The starting design is a nanobody (VHH) directed at a zinc finger CHC2-type domain-containing protein from a Chloroflexota bacterium. All structures and binding outcomes here are model predictions, not experimental findings.

Target: MTMVDLPALKRRNPLGDVVEASGVQLRGQGRVRQGVCPFHEEQEGSFTVYADSERWFCFGCGEGGDVLDYVRRIDGLSLPQAIVRLNGGAGCDTSAAVVGGGPRPPPPPPRAAPPAPPPQPPAPPG

Starting binder: EVQLVESGGGLVQAGGSLRLSCAASGSISNFFLIGWYRQAPGKQRVVVASISESDIAPYSNSVKGRFTISRDNAKNTVYLQMNSLKPEDTAVYYCWLMDDGFTNYWGQGTQVTVSS

Computed backbone of the complex, before any changes:
């Protein structure tokens, strides 16, 4: 088992770059950018990337995370598979270690129906 | 555990203004985002505005230019200044917080009603 320096891996893979490489177009000002969420259906740009903390959050579906969480979710990957993808893509020597069940990571999951919005507290009467 | 208490809702004429406040109880030591969602009758709860630990404050398209979020760290309070209110802004407004572990915390909500 190879121990990976996760902080260094995340620094080499800026979240905004990873998100755009997966096909999400990000727009907006400098240290915050927004795009159409890849995890639920919407036309508004509720998917938000925060460069200062290198975290994302979708205000439409309520999901959030860091770059590893993003890669795991967008491609349906385990944590080790996401690490391989970010650590040089399919060319990393850990791809040979994960190939035992197949030649590459499983295909991306189909886009599922959007996750439910964040839980709603009981609405007070007006 | 974080508790959030909203205040400042009420009835206002279209074109008017309201200021919502959200007081957080206890220590907010590790938060990612604080903000406001709203829920109109019969509709799903949707985001209005948020502010990050670095004061980055994106807005939904429906409120850009009319609403402003701000915070006062000394008072553990977040504000939503709502200007140029429209009947479409009528909703229960909920304060919301996401901590560094991506756990959501919700207030009880405050009613905003905008009459034409």
């Amino acid at each position: 088992m190879t121990m990976v320096d996760l902080p260094a891996l995340k620094r080499r893979n800026p979240l905004g770059d990873v998100v755009e490489a997966s096909g999400v177009q990000l727009r907006g000002q400098g240290r915050v950018r927004q795009g159409v969420c890849p995890f639920h259906e919407e036309q508004e740009g509720s998917f938000t990337v925060y460069a200062d903390s290198e975290r994302w959050f979708c205000f439409g579906c309520g999901e959030g995370g860091d770059v590893l969480d993003y890669v795991r979710r967008i491609d349906g990957l385990s944590l080790p598979q996401a690490i391989v993808r970010l650590n040089g893509g399919a060319g990393c020597d850990t791809s040979a270690a994960v190939v035992g069940g197949g030649p590459r990571p499983p295909p991306p999951p189909p886009r599922a129906a959007p996750p439910a919005p964040p839980p709603q507290p009981p609405a007070p009467p007006g | 555990e974080v508790q959030l208490v909203e205040s400042g809702g009420g009835l206002v004429q279209a074109g008017g203004s309201l200021r919502l406040s959200c007081a957080a109880s206890g220590s907010i030591s590790n938060f990612f985002l604080i903000g406001w969602y709203r829920q109109a009758p019969g509709k799903q709860r949707v985001v209005v505005a948020s502010i990050s630990e670095s004061d980055i404050a994106p807005y939904s398209n429906s409120v850009k230019g009319r609403f402003t979020i701000s915070r006062d760290n000394a008072k553990n309070t977040v504000y939503l200044q709502m200007n140029s209110l429209k009947p479409e802004d009528t909703a229960v407004y909920y304060c919301w917080l996401m901590d560094d572990g991506f756990t959501n915390y919700w207030g009880q909500g405050t009613q905003v009603t905008v009459s034409s």

Numbering is sequential along each chain, without an antibody scheme. Residues belong to the binder unless marked as the target's.

The binder sits against target Y50, F57 and F59. L33 touches all three, W96 and M98 meet target F57, and V47, S50 and W96 surround target F59. F32 lies against target Y50 and R55, while E53 and D100 form salt bridges with that arginine. F102 covers target G64 and G65, and the framework meets the target's proline-rich tail.

## Variant 1: F32→Q, P58→N

Computed against the start, our first reference, F32→Q with P58→N is strongly negative for binding. In CDR1, glutamine removes the ring lying against target Y50 and R55, whereas P58 in CDR2 only grazes the target. The lost ring is a plausible cause, but the variant cannot be placed reliably and neither substitution is isolated.

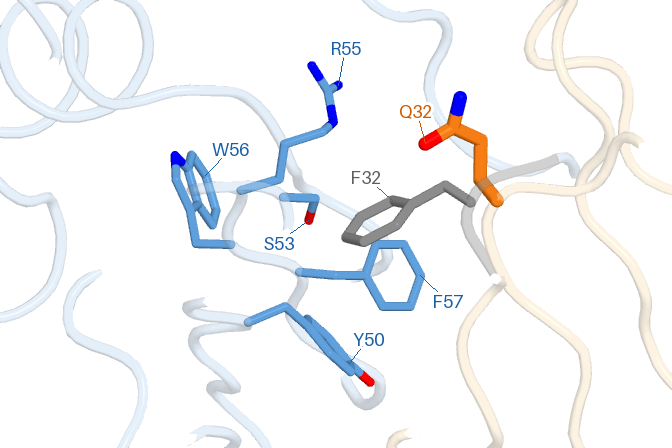
F32→Q, with the old side chain gray, the new one orange, and target residues including Y50 and R55 blue. In every panel, a dashed line is a polar contact in that particular model; the text counts only contacts that most of the models share.

## Variant 2: E53→D, G101→W

Relative to the reference, E53→D with G101→W is predicted to bind better. The shorter acid in CDR2 keeps its salt bridge to target R55. In CDR3, tryptophan reaches target A112, where glycine has no lasting contact. The added nonpolar contact may explain the gain. Both substitutions carry forward.

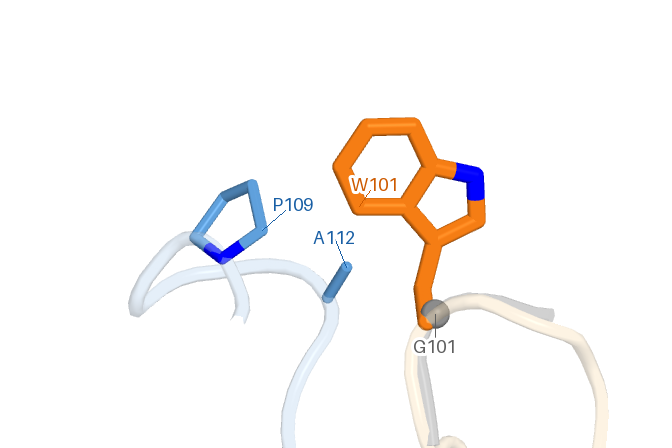
G101→W near target P109 and A112, with the old binder laid onto the new pose.

## Variant 3: F32→V, S54→Q, F102→M

When it comes to F32→V, S54→Q and F102→M, predicted binding gets much worse. Two rings disappear, one from target Y50 and R55, the other from target F57, G64 and G65, while S54 is peripheral. No dependable pose emerges, but valine and methionine may be poor replacements for those flat surfaces. The reference stands.

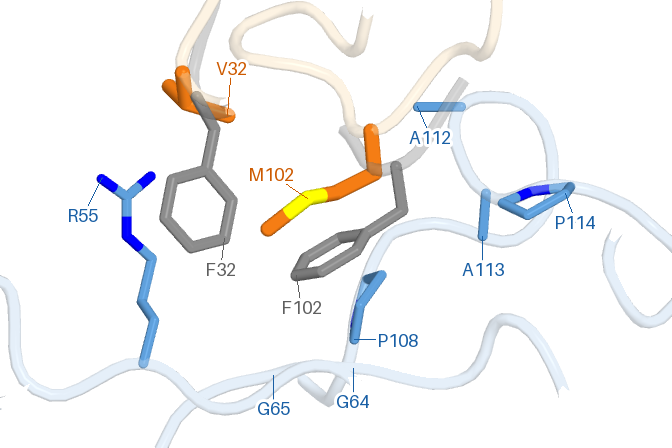
F102→M and F32→V, laid onto the earlier pose, with target R55, G64 and G65.

## Variant 4: F102→W, N104→P

With F102→W and N104→P introduced, predicted affinity falls. Tryptophan keeps the contacts with target F57, G64 and G65 and adds target P109, while proline loses a faint touch on target P114. These contacts do not explain the decline; proline may restrict the CDR3 backbone unfavorably. The pair is dropped.

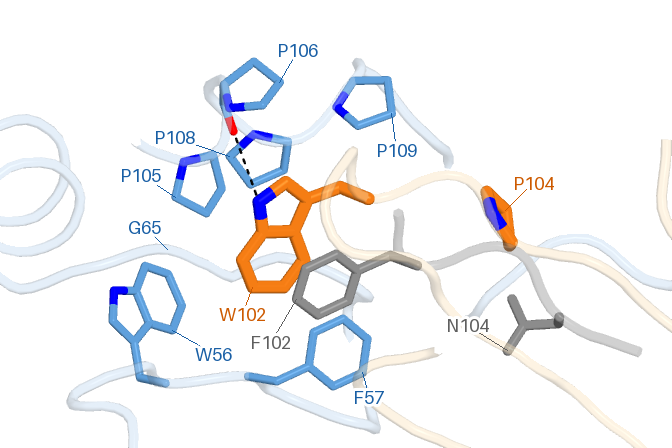
F102→W and N104→P with target F57, G65 and P109.

## Variant 5: S50→G, D100→H

Computed against the reference, S50→G with D100→H is strongly negative for binding. Glycine gives up most of serine's contact with target F59, and histidine, usually uncharged, replaces the salt bridge to target R55 with a glancing touch. The binder shifts, and F102 leaves target F57. Either substitution could be responsible, and neither is kept.

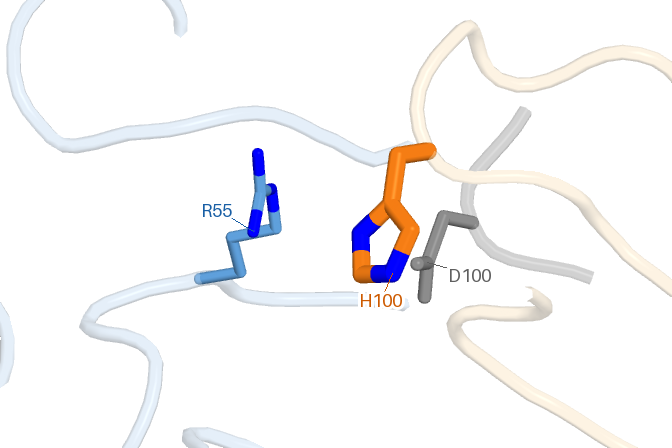
D100→H with target R55.

## Variant 6: L33→F, D100→S

Relative to the reference, L33→F with D100→S is expected to bind far worse. L33 fits among target Y50, F57 and F59, where a larger ring may be crowded, and serine cannot keep the salt bridge to target R55. Without a reliable pose, both explanations are tentative. The reference is unchanged.

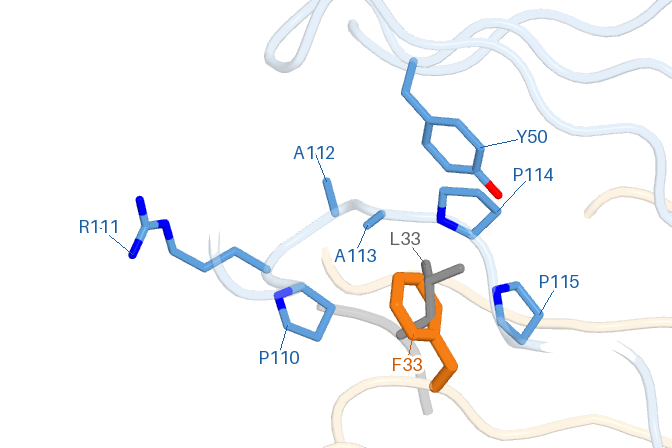
L33→F with target Y50 and P110 through P115.

## Variant 7: N30→D, S54→G, W101→Y

For N30→D, S54→G and W101→Y together, modelled binding gets worse. Position 30 has no lasting contact either way. Glycine loses a light touch on target R31 and D52, and the smaller tyrosine loses target A112. The binder also moves, taking I56 off target R31 and V32. These losses may add up, and the variant is set aside.

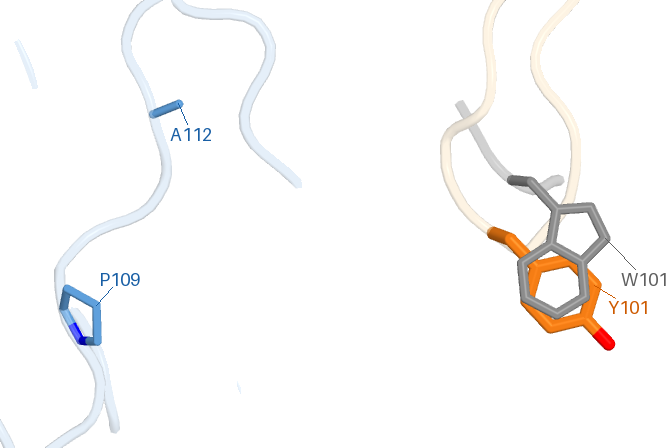
W101→Y with target P109 and A112.

## Variant 8: S50→G, D100→E, F102→E

With S50→G, D100→E and F102→E introduced, predicted affinity falls sharply. The substitutions remove a side chain from target F59, lengthen the acid paired with target R55, and replace the ring over target F57, G64 and G65 with a charge. Burying a carboxylate there is probably costly, though the new pose is uncertain. None is kept.

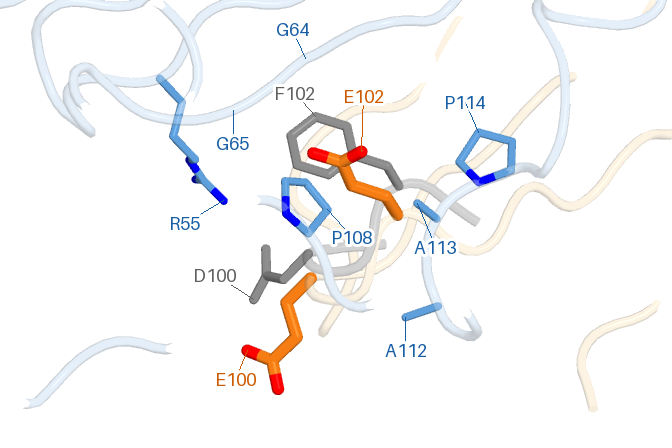
F102→E and D100→E, laid onto the earlier pose, with target R55, G64 and G65.

## Variant 9: L33→F, I56→F, F102→L

Computed against the reference, the combination of L33→F, I56→F and F102→L is strongly negative for binding. It adds bulk at the target's aromatic patch and beside target R31 and V32, and removes the ring over the target's glycines. No trustworthy pose results. All three positions stay hydrophobic, suggesting that shape matters too. The reference holds.

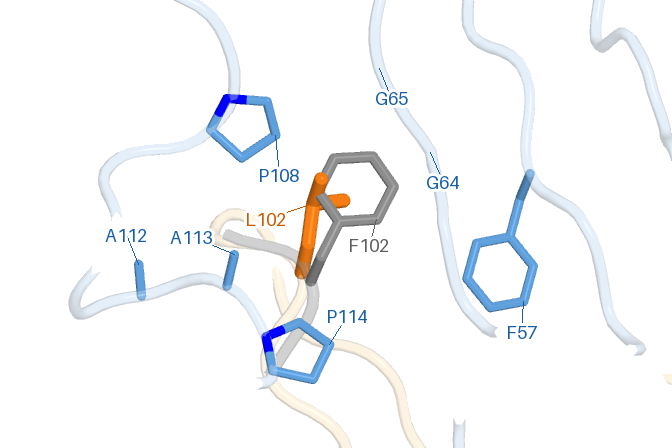
F102→L, laid onto the earlier pose, with target F57, G64 and G65.

## Variant 10: S52→D, D100→N, F102→W

Relative to the reference, the variant with S52→D, D100→N and F102→W is predicted to bind better. Binder position 52 stays against target Y50. Asparagine trades the salt bridge to target R55 for a hydrogen bond, and tryptophan adds target R55 and P110 to phenylalanine's contacts.

An indole can interact favorably with arginine and lie close against glycine backbone. Yet F102→W also appears in the unfavorable variant 4, so its companions matter. All three substitutions enter the reference.

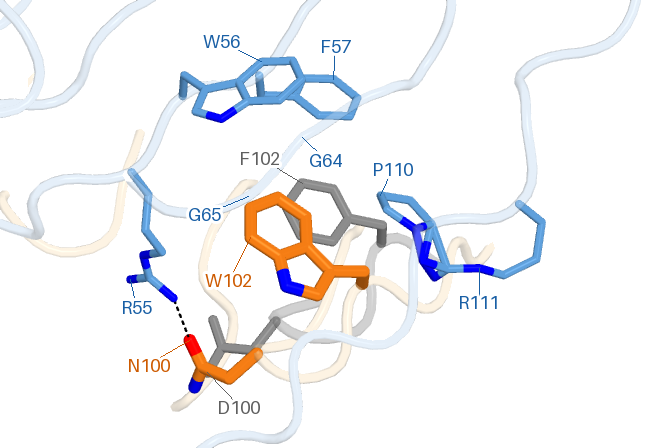
F102→W and D100→N with target R55, F57, G64, G65 and P110.

## Variant 11: D52→L, W96→F, N100→S

When it comes to D52→L, W96→F and N100→S, predicted binding gets much worse. Leucine replaces a polar neighbor of target Y50, phenylalanine offers less surface to target F57 and F59, and serine may be too short to reach target R55. The variant has no convincing placement to distinguish these causes, and it is discarded.

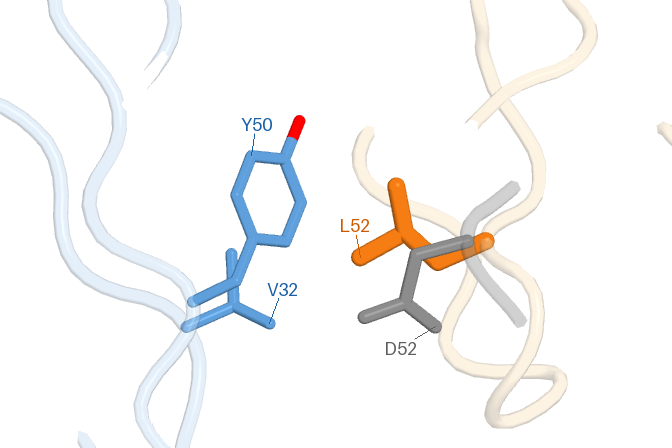
Binder D52→L, laid onto the earlier pose, with target V32 and Y50.

## Variant 12: A57→I, M98→L

With A57→I and M98→L introduced, predicted affinity rises. Locally little changes: isoleucine just reaches target V32, and leucine, like methionine, rests on target F57. Elsewhere, P58 settles onto target T48 and Y50 and Y59 gains a backbone hydrogen bond to target Q34, while S54 loses a hydrogen bond to target D52. Better seating of CDR2 may be the benefit. Both substitutions carry forward.

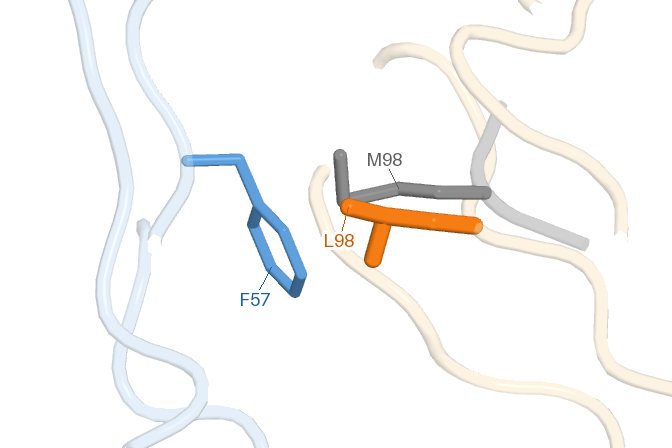
M98→L with target F57.

## Variant 13: L98→M, W102→F

Computed against the reference, L98→M with W102→F is negative for binding. Both positions keep their partners, and phenylalanine adds target F57. However, the binder shifts, undoing the new P58 and Y59 contacts and returning S54 to target D52. I57 is still present, so it apparently cannot secure that seating alone. L98 and W102 stay.

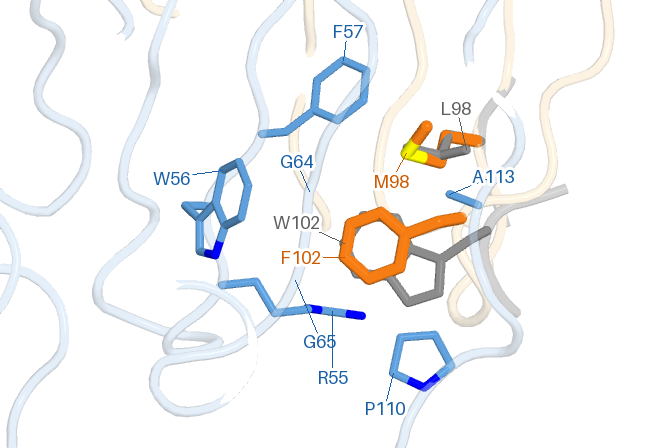
W102→F and L98→M with target R55, F57, G64 and G65.

## Variant 14: S50→T, N100→D

Relative to the reference, S50→T with N100→D is expected to bind worse. Threonine still meets target F59, and aspartate restores the salt bridge to target R55. Contacts with the target's tail rearrange, and Y59 loses its backbone hydrogen bond to target Q34, which may outweigh the gains. Restoring a salt bridge does not guarantee improvement, and the reference remains.

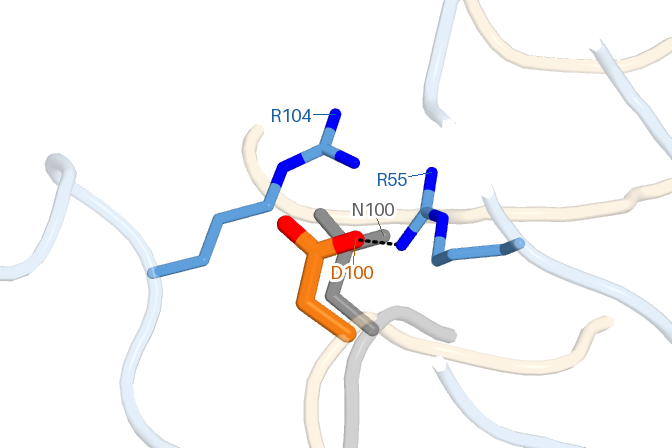
N100→D with target R55 and R104.

## Variant 15: F32→Y, N104→S

For F32→Y with N104→S, modelled binding gets much worse. Tyrosine keeps target R55 but leaves target Y50 for target F57 and a hydrogen bond to the backbone of target W56. Serine only brushes target P115. Although W102 gains target F57, P58 loses target T48, and the hydrogen bonds from Y59 and N100 disappear. Accommodating the hydroxyl may disturb the wider interface. Neither substitution is kept.

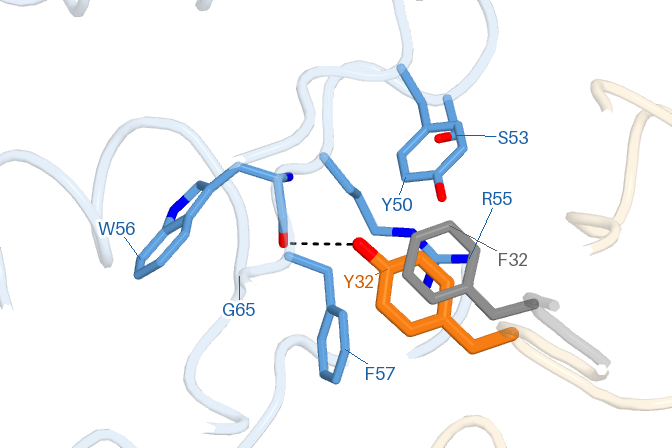
F32→Y with target Y50, R55, W56 and F57.

## Variant 16: S54→G, W102→Y

With S54→G and W102→Y introduced, predicted affinity falls steeply. Tyrosine covers target G64 and G65 but loses target R55, and glycine gives up serine's faint contacts. Y37 gains packing against target F59, but P58 leaves target T48 and Y50, and R45 leaves target P118. A smaller ring and a looser CDR2 may both contribute. The reference stands.

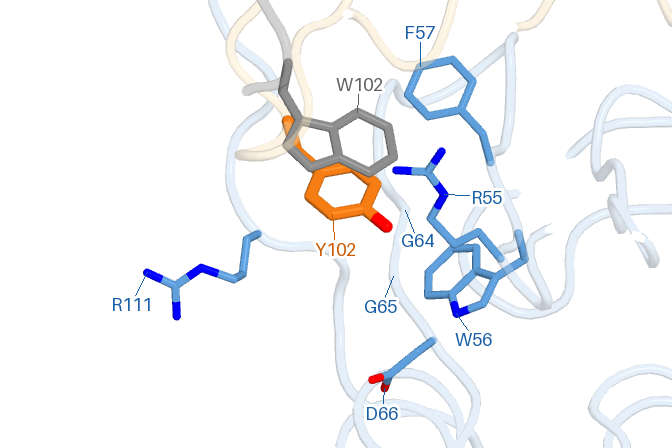
W102→Y with target R55, G64 and G65.

## What the target favors

The best design is variant 12, predicted to bind far better than the start, with a confidently modelled interface. It carries S52→D, E53→D, A57→I, M98→L, D100→N, G101→W and F102→W.

Final binder: EVQLVESGGGLVQAGGSLRLSCAASGSISNFFLIGWYRQAPGKQRVVVASIDDSDIIPYSNSVKGRFTISRDNAKNTVYLQMNSLKPEDTAVYYCWLLDNWWTNYWGQGTQVTVSS

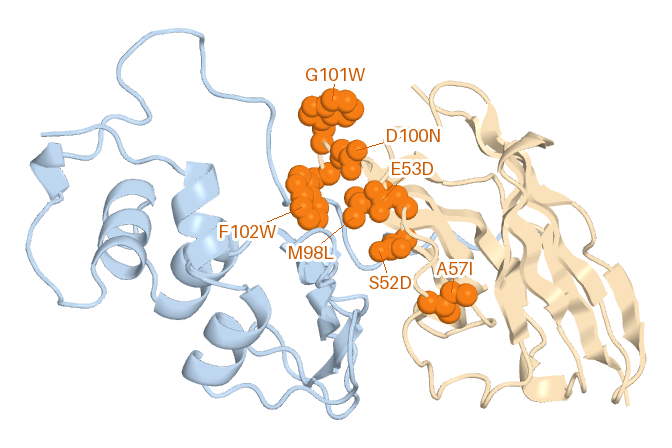
The final complex, with the target pale blue, the binder pale orange and side chains that differ from the start as orange spheres.

Because substitutions always come in groups, preferences at single positions are inferences. The predictions favor closely fitted hydrophobic side chains on target Y50, F57 and F59: F32, L33, W96 and L98, supported by V47 and a small S50. Around target R55 they favor an acid at 53, a hydrogen-bonding amide at 100, and tryptophan at 102, which also covers the target's glycine pair. In CDR2 they favor a small polar residue at 52, with I56, P58 and Y59 seated against the target's strands.

They disfavor combinations that replace F32, even with tyrosine, enlarge L33, remove the ring at 102, put glycine at 50 or 54, or put serine or histidine at 100.